# Editing a minibinder against a Nitrospinaceae nucleotidyltransferase

How can a small protein grip a surface that mixes oily rings with charged and polar side chains? Covering the rings sheds water favorably, but any polar group buried along with them needs a new partner. A largely helical face of a nucleotidyltransferase from Nitrospinaceae poses this problem for an 89-residue minibinder. All structures and outcomes here come from prediction, and none from measurement.

Target sequence: MTATPEELPPLNILLNQLDWNLQWLQQMEKNEPTDYFRDAALQRFEFTFNTAVKCIQGAARQIQDSCDSPEKCFALAERKEWVPGGIPWKNIVEDFRSMKTDTAQENADALFAKLTQYRELFKTLFDRLSALDADS

Starting binder: MSEEDDKEIVRRLWHNLFTLGQYFKLYEDSGGDEKAIKAYFSPDDLEIIKAFMGEIDEIAPEIKEVLKKHDIDGLPEFEEVLEMRKKLQ

This is the structural model for those sequences.
């Protein structure tokens, strides 16, 4: 028997978390990159990624759907047009997972160079889910 | 003490500070809804929150020293997290 699913906060509260994450991620993009600013920006990306997945899970719950992995959640978001078409969310998931590997430091500069693109995807997600939440 | 060890310390401090900031933000937004908070965080993150919440005043000087040692200009989330904690006391 599966355990009772944990109840995430309402979508509007999850979106407040995502908005807070995005503000901090954008702030790091404005600074001259040092190793420590780069590392801080990557940590903020990690938190933003996790919050975005929770936002998709919250939105899925509102339409009586679910997703239990980042891959499934981003696939759902793409089908529902909560994220723009053509954006390679699979690359985002791959980069997130690479942060957990022995080669994370070797890949840090490459990931940092992509953060503006990834933040724009998460911002689009935030905007589209906010509009959805306002209509419900 | 190697530069690599210092970087690992800084990365862990960043993680813990941001986790605590998320906790305070969620606590404020939910009105202290412990069920929602437990659903949001992993068990590992909840352990970080409990431990770091009780120790942050004690270790704040050490955190500031690490930031100063690496010429980090007191990243905004550190000061914001401390202010958020004061609001909840």
């Amino acid at each position: 028997m599966t355990a009772t699913p944990e109840e995430l906060p309402p979508l509007n509260i999850l979106l407040n978390q995502l908005d807070w994450n995005l503000q901090w991620l954008q702030q790091m993009e404005k600074n001259e990159p040092t190793d420590y600013f780069r590392d801080a920006a990557l940590q903020r990306f990690e938190f933003t990624f996790n919050t975005a997945v929770k936002c998709i899970q919250g939105a899925a719950r509102q339409i009586q759907d679910s997703c239990d992995s980042p891959e499934k959640c981003f696939a759902l978001a793409e089908r529902k047009e909560w994220v723009p078409g053509g954006i390679p969310w699979k690359n985002i998931v791959e980069d997130f997972r690479s942060m957990k590997t022995d080669t994370a430091q070797e890949n840090a500069d490459a990931l940092f160079a992509k953060l503006t693109q990834y933040r724009e995807l998460f911002k689009t997600l935030f905007d589209r889910l906010s509009a959805l939440d306002a209509d419900s | 003490m190697s530069e690599e060890d210092d970087k690992e310390i800084v990365r862990r401090l960043w993680h813990n500070l941001f986790t605590l900031g998320q906790y305070f933000k969620l606590y404020e937004d939910s009105g202290g809804d412990e069920k929602a908070i437990k659903a949001y965080f992993s068990p590992d993150d909840l352990e970080i929150i409990k431990a770091f919440m009780g120790e942050i005043d004690e270790i704040a000087p050490e955190i500031k020293e690490v930031l100063k040692k690496h010429d980090i200009d007191g990243l905004p989330e550190f000061e914001e997290v401390l202010e958020m904690r004061k609001k909840l006391q």

Each mutant is compared with the parent, the best design so far. Edits are always in the binder, and target residues are identified as such.

## Around the edges of the interface

What happens with K25A in helix 1 and E77D in helix 4?

Result: Computed binding goes down sharply, and no reliable pose emerges. In the parent, K25 lies against target Q17 and W20, while E77 touches target W24 and forms a salt bridge with target R44. Both replacements are shorter and may not reach these partners.

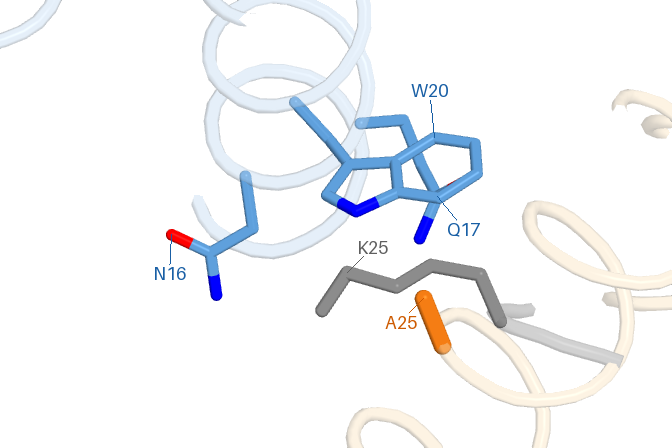
K25A beside target N16, Q17 and W20, with the old side chain gray, the new one orange and target residues blue. The close-ups each come from a single predicted structure, whose polar contacts are dashed; the text follows the consensus of the predictions, so the two can differ.

Can helix 1 take K7W and V10A?

Result: The pair is predicted to be tolerated, with no gain. W7 still touches target Y36 but cannot pair with target D35, and A10 no longer reaches Y36. Binder R11 also loses its salt bridge. New hydrogen bonds from binder Q22 to target Q17 and N21 may compensate.

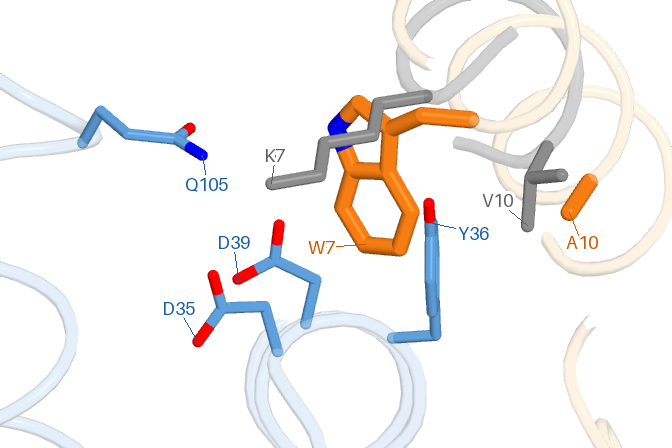
K7W and V10A near target D35, Y36, D39 and Q105.

What about E4R in helix 1 with I72V in the loop after helix 3?

Result: Computed binding holds steady. Position 4 has no lasting contact either way, and valine, one carbon smaller than isoleucine, still meets target Y36. The starting design remains the parent.

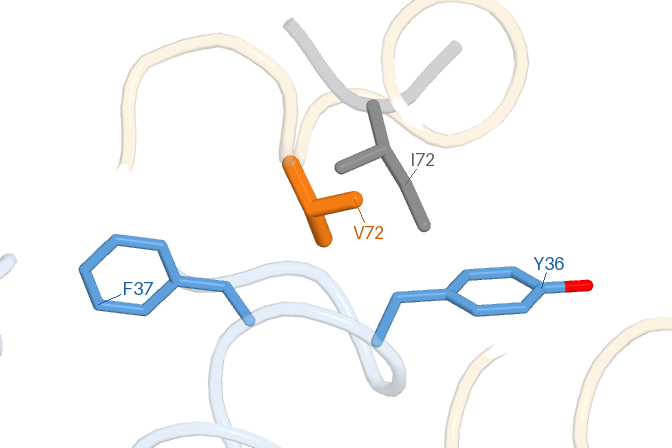
I72V beside target Y36 and F37.

## The middle of helix 1 and its neighbors

How do R11N, T19I and Q22Y fare together?

Result: They are predicted to be severely damaging, leaving the binder's placement uncertain. Asparagine cannot reproduce R11's salt bridge to target D39, and tyrosine may crowd the spot where Q22 hydrogen-bonds to target T51. T19 only grazes target F47 in the parent. The blame cannot be divided.

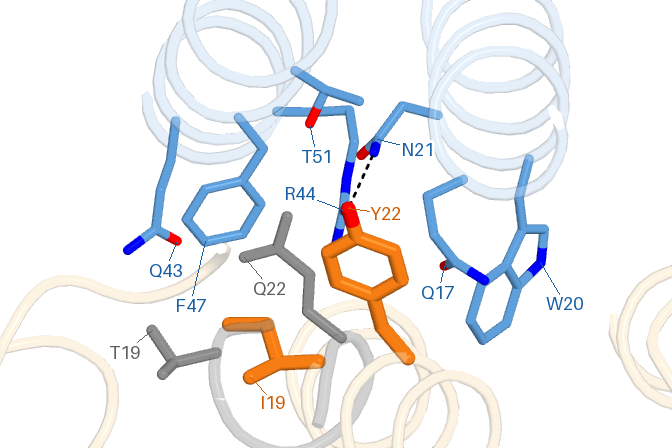
Q22Y and T19I among target Q17, W20, R44, F47 and T51.

What follows from combining Q22R, A36N and E77D?

Result: Computed binding falls steeply, and the binder shifts. R22 loses the hydrogen bond to target T51 and brings positive charge near target K54, a likely repulsion. In helix 2, N36 only brushes target P9, where alanine rested. D77 keeps target W24 but lacks the salt bridge to target R44.

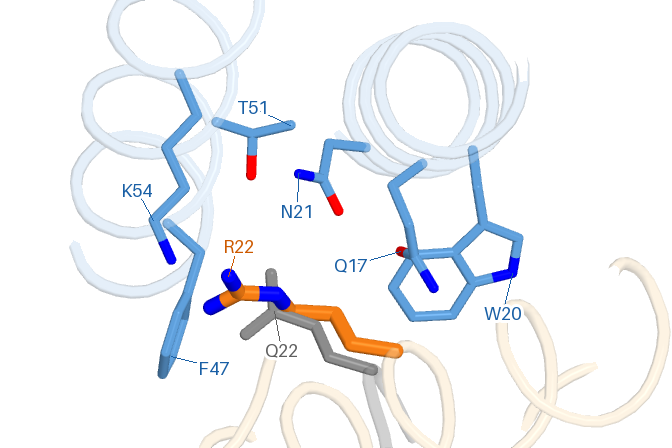
Q22R near target Q17, W20, F47, T51 and K54.

Will the central helix accept W14Y, F18V and Q22T?

Result: The predicted damage is large, and no dependable complex forms. In the parent, W14 covers target A40, and F18 nestles among target W20, W24, R44 and F47. All three side chains shrink, which plausibly hollows out the interface.

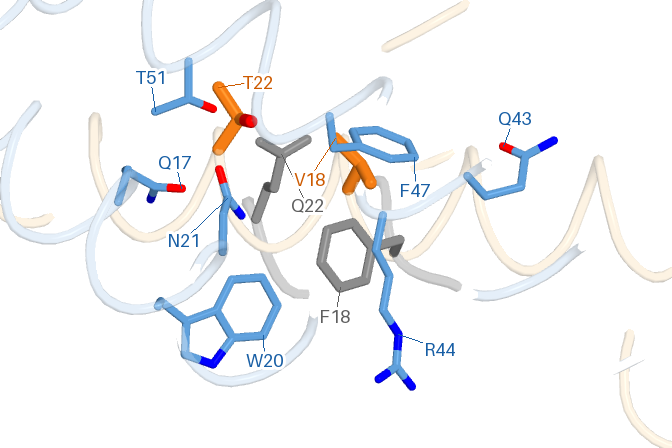
Q22T and F18V, laid onto the parent's pose, near target W20, Q43, R44 and F47.

What do R11S and, in helix 2, A39D do?

Result: Computed binding goes down. Serine finds a hydrogen bond to target Q43 but gives up arginine's links to target D39 and Q105. The new aspartate touches target E7, L8 and P9, placing negative charge beside E7's own. Either electrostatic change could be responsible.

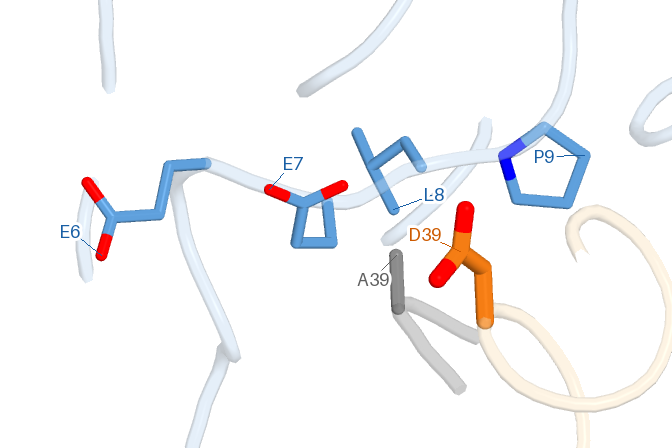
A39D beside target E6, E7, L8 and P9.

How does the binder respond to F18I with Y40H?

Result: This mutant is predicted to be very damaging and has no trustworthy pose. The parent's Y40 reaches from helix 2 to target P9, L14, Q17 and K54, and hydrogen-bonds to target T51. Histidine may be too short for that job, though the simultaneous loss of F18's ring prevents a firm assignment.

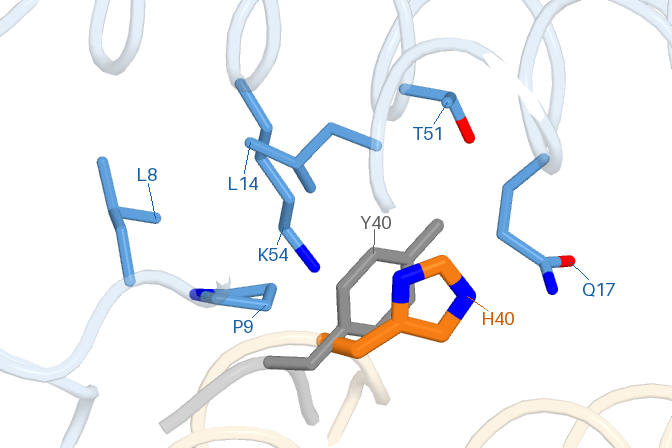
Y40H among target P9, L14, Q17, T51 and K54.

What if R11K, Q22L and I72V come together?

Result: Computed binding drops heavily, again without a settled pose, so the parent is unchanged. Because I72V was tolerated earlier, suspicion falls on the other edits. Lysine keeps arginine's charge with fewer hydrogen-bond donors, while leucine has no polar tip to offer target T51.

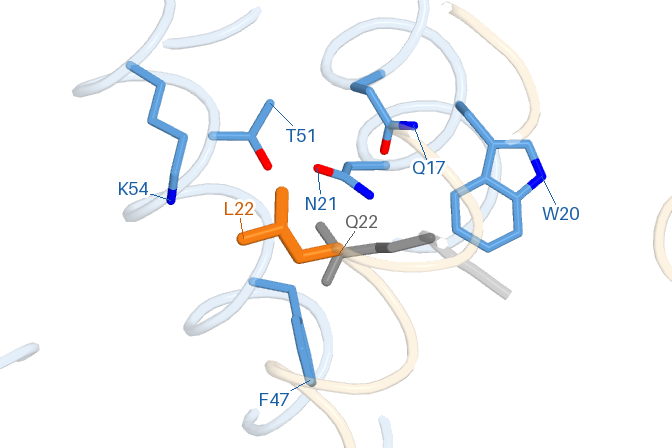
Q22L, laid onto the parent's pose, near target Q17, W20, F47 and T51.

## Helix 1 with the loop and helix 4

Where do Q22E, A39G and the loop edit G74D lead?

Result: The trio is predicted to be advantageous and becomes the parent. E22 trades the bond to target T51 for side-chain hydrogen bonds to target Q17 and N21 and a salt bridge with target R44. D74 pairs with target K30 and touches target F37, where glycine had no steady contact. G39 merely skims the target's N-terminal stretch. Better charge matching is a plausible cause, but no edit is isolated.

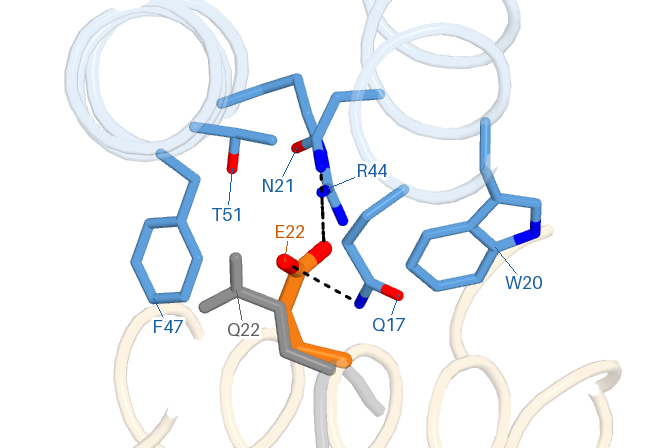
Q22E among target Q17, W20, N21, R44, F47 and T51.

What comes of H15Y and E80F?

Result: Computed binding goes up, and both edits are carried forward. Y15 retains histidine's contacts with target Q43 and F47. E80, which in this parent touches target W24 without hydrogen-bonding, gives way to a phenylalanine against target W20. A ring probably suits these tryptophans better than an unpaired carboxylate, although Y15 may also contribute.

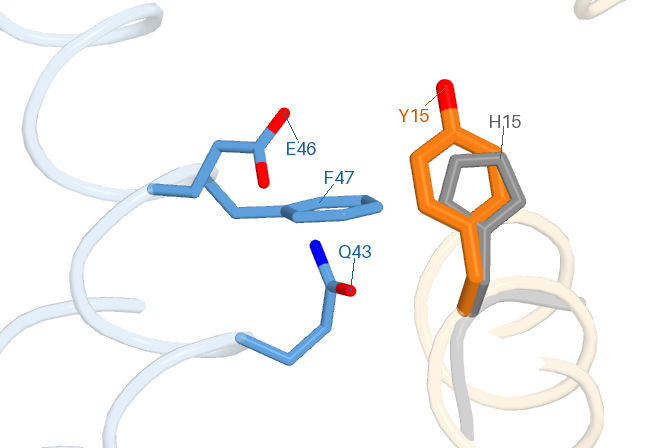
H15Y beside target Q43, E46 and F47.

How does F18I fare alongside P76D and E77L?

Result: The combination is predicted to be advantageous, making it the new parent. I18 keeps target Q43, R44 and F47 while releasing target M28 and A40, and binder W14 gains a hydrogen bond to that alanine's backbone. D76 touches target W24, as proline did. L77 lays a nonpolar side chain against target W20 and W24. It gives up a salt bridge to target R44, perhaps affordable now that binder E22 supplies one. F18I's earlier setback evidently depended on its context.

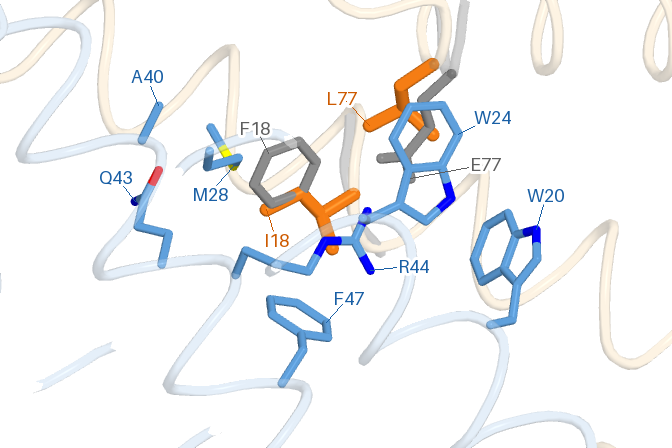
F18I and E77L near target W20, W24, Q43, R44 and F47.

What happens on restoring three starting residues with I18F, E22Q and D76P?

Result: The change is predicted to be damaging. F18 reaches target W20 and W24, but P76 hardly meets W24. Q22 regains target T51 while losing glutamate's side-chain bonds to target Q17, N21 and R44. Binder D74 picks up R44, and binder W14 loses its backbone partner. Extra aromatic contact apparently fails to offset these changes.

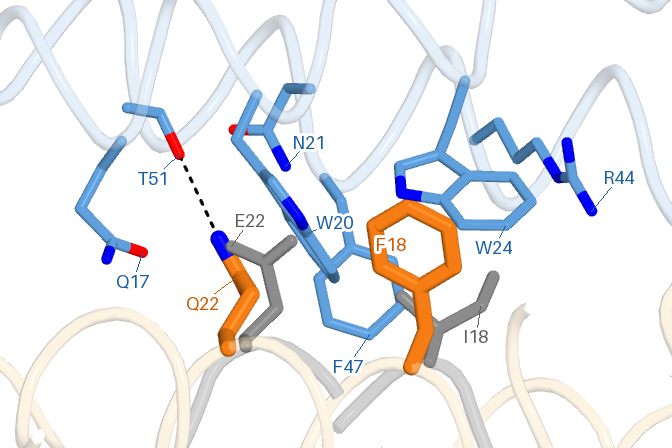
E22Q and I18F among target Q17, W20, N21, W24, R44 and F47.

## Along helices 1 and 2

What is the effect of K7T with E22F?

Result: Computed binding goes down a long way. T7 loses target D35 and Y36. F22 sits against target W20, N21 and F47, but its ring can make neither hydrogen bonds nor a salt bridge, probably leaving polar neighbors unsatisfied. Binder R11 and W14 also lose hydrogen bonds.

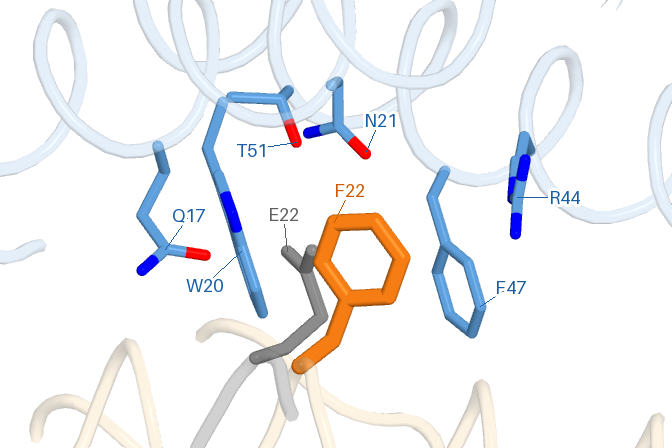
E22F among target Q17, W20, N21, R44 and F47.

How about Y15W, E22S and Y40N?

Result: Heavy damage is predicted, with no credible pose. Serine is probably too short for E22's polar network, and asparagine for Y40's span from target P9 to T51. Tryptophan adds bulk beside target F47, with an effect that cannot be separated.

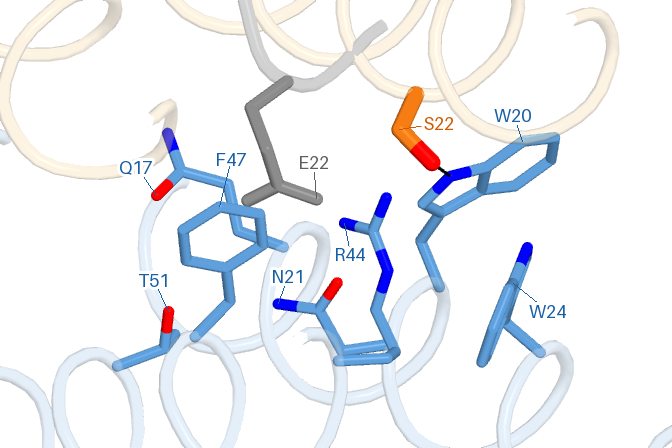
E22S near target Q17, N21, R44 and F47.

What do E3S and K7Q in helix 1 do with K35L in helix 2?

Result: Computed binding falls markedly, and the parent stays. Q7 keeps target Y36 but loses the salt bridge to target D35, and binder R11 and W14 lose contacts too. E3 only grazed target Y36, and K35 target E6 and E7, though leucine removes a charge that may complement those glutamates. The contacts do not fully explain so large a drop, since the mutant containing K7W lost the same bridge and was tolerated.

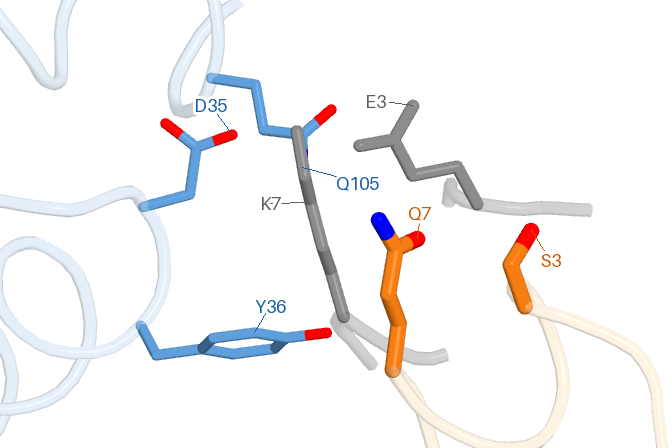
K7Q and E3S near target D35, Y36 and Q105.

## The whole interface

The best design carries H15Y, F18I, Q22E, A39G, G74D, P76D, E77L and E80F. Its modelled interface is confident, and its predicted binding is far better than the start's.

Final binder: MSEEDDKEIVRRLWYNLITLGEYFKLYEDSGGDEKAIKGYFSPDDLEIIKAFMGEIDEIAPEIKEVLKKHDIDDLDLFEFVLEMRKKLQ

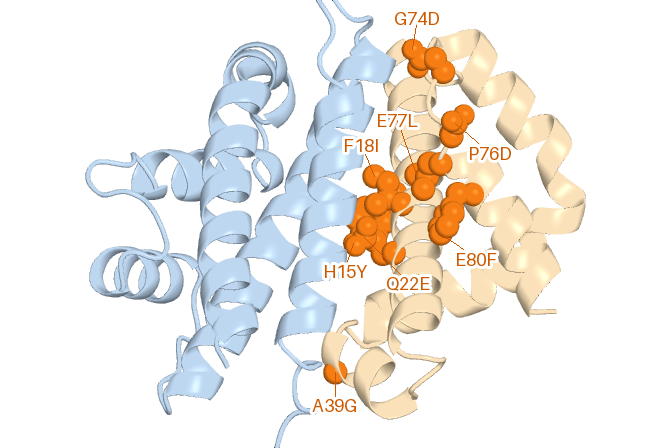
The final complex, with the target pale blue, the binder pale orange and side chains that differ from the start as orange spheres.

Because the edits came in groups, advice on single positions is inference. The predictions favor nonpolar cover for the target's rings: binder L77 and F80 at target W20 and W24, and binder Y15 and I18 at target F47. Within that patch, they favor glutamate at binder position 22, long enough and suitably charged to link target Q17, N21 and R44.

On the flanks, they favor keeping large aromatics, with binder W14 over target A40 and binder Y40 between target P9 and T51. They also favor positive side chains, with binder R11 facing target D39 and, less certainly, binder K7 facing target D35. Binder K25 stays against target Q17 and W20.

The modelling argues against short, nonpolar, aromatic or positive replacements at binder position 22, against shrinking binder Y40, and against negative charge beside target E7.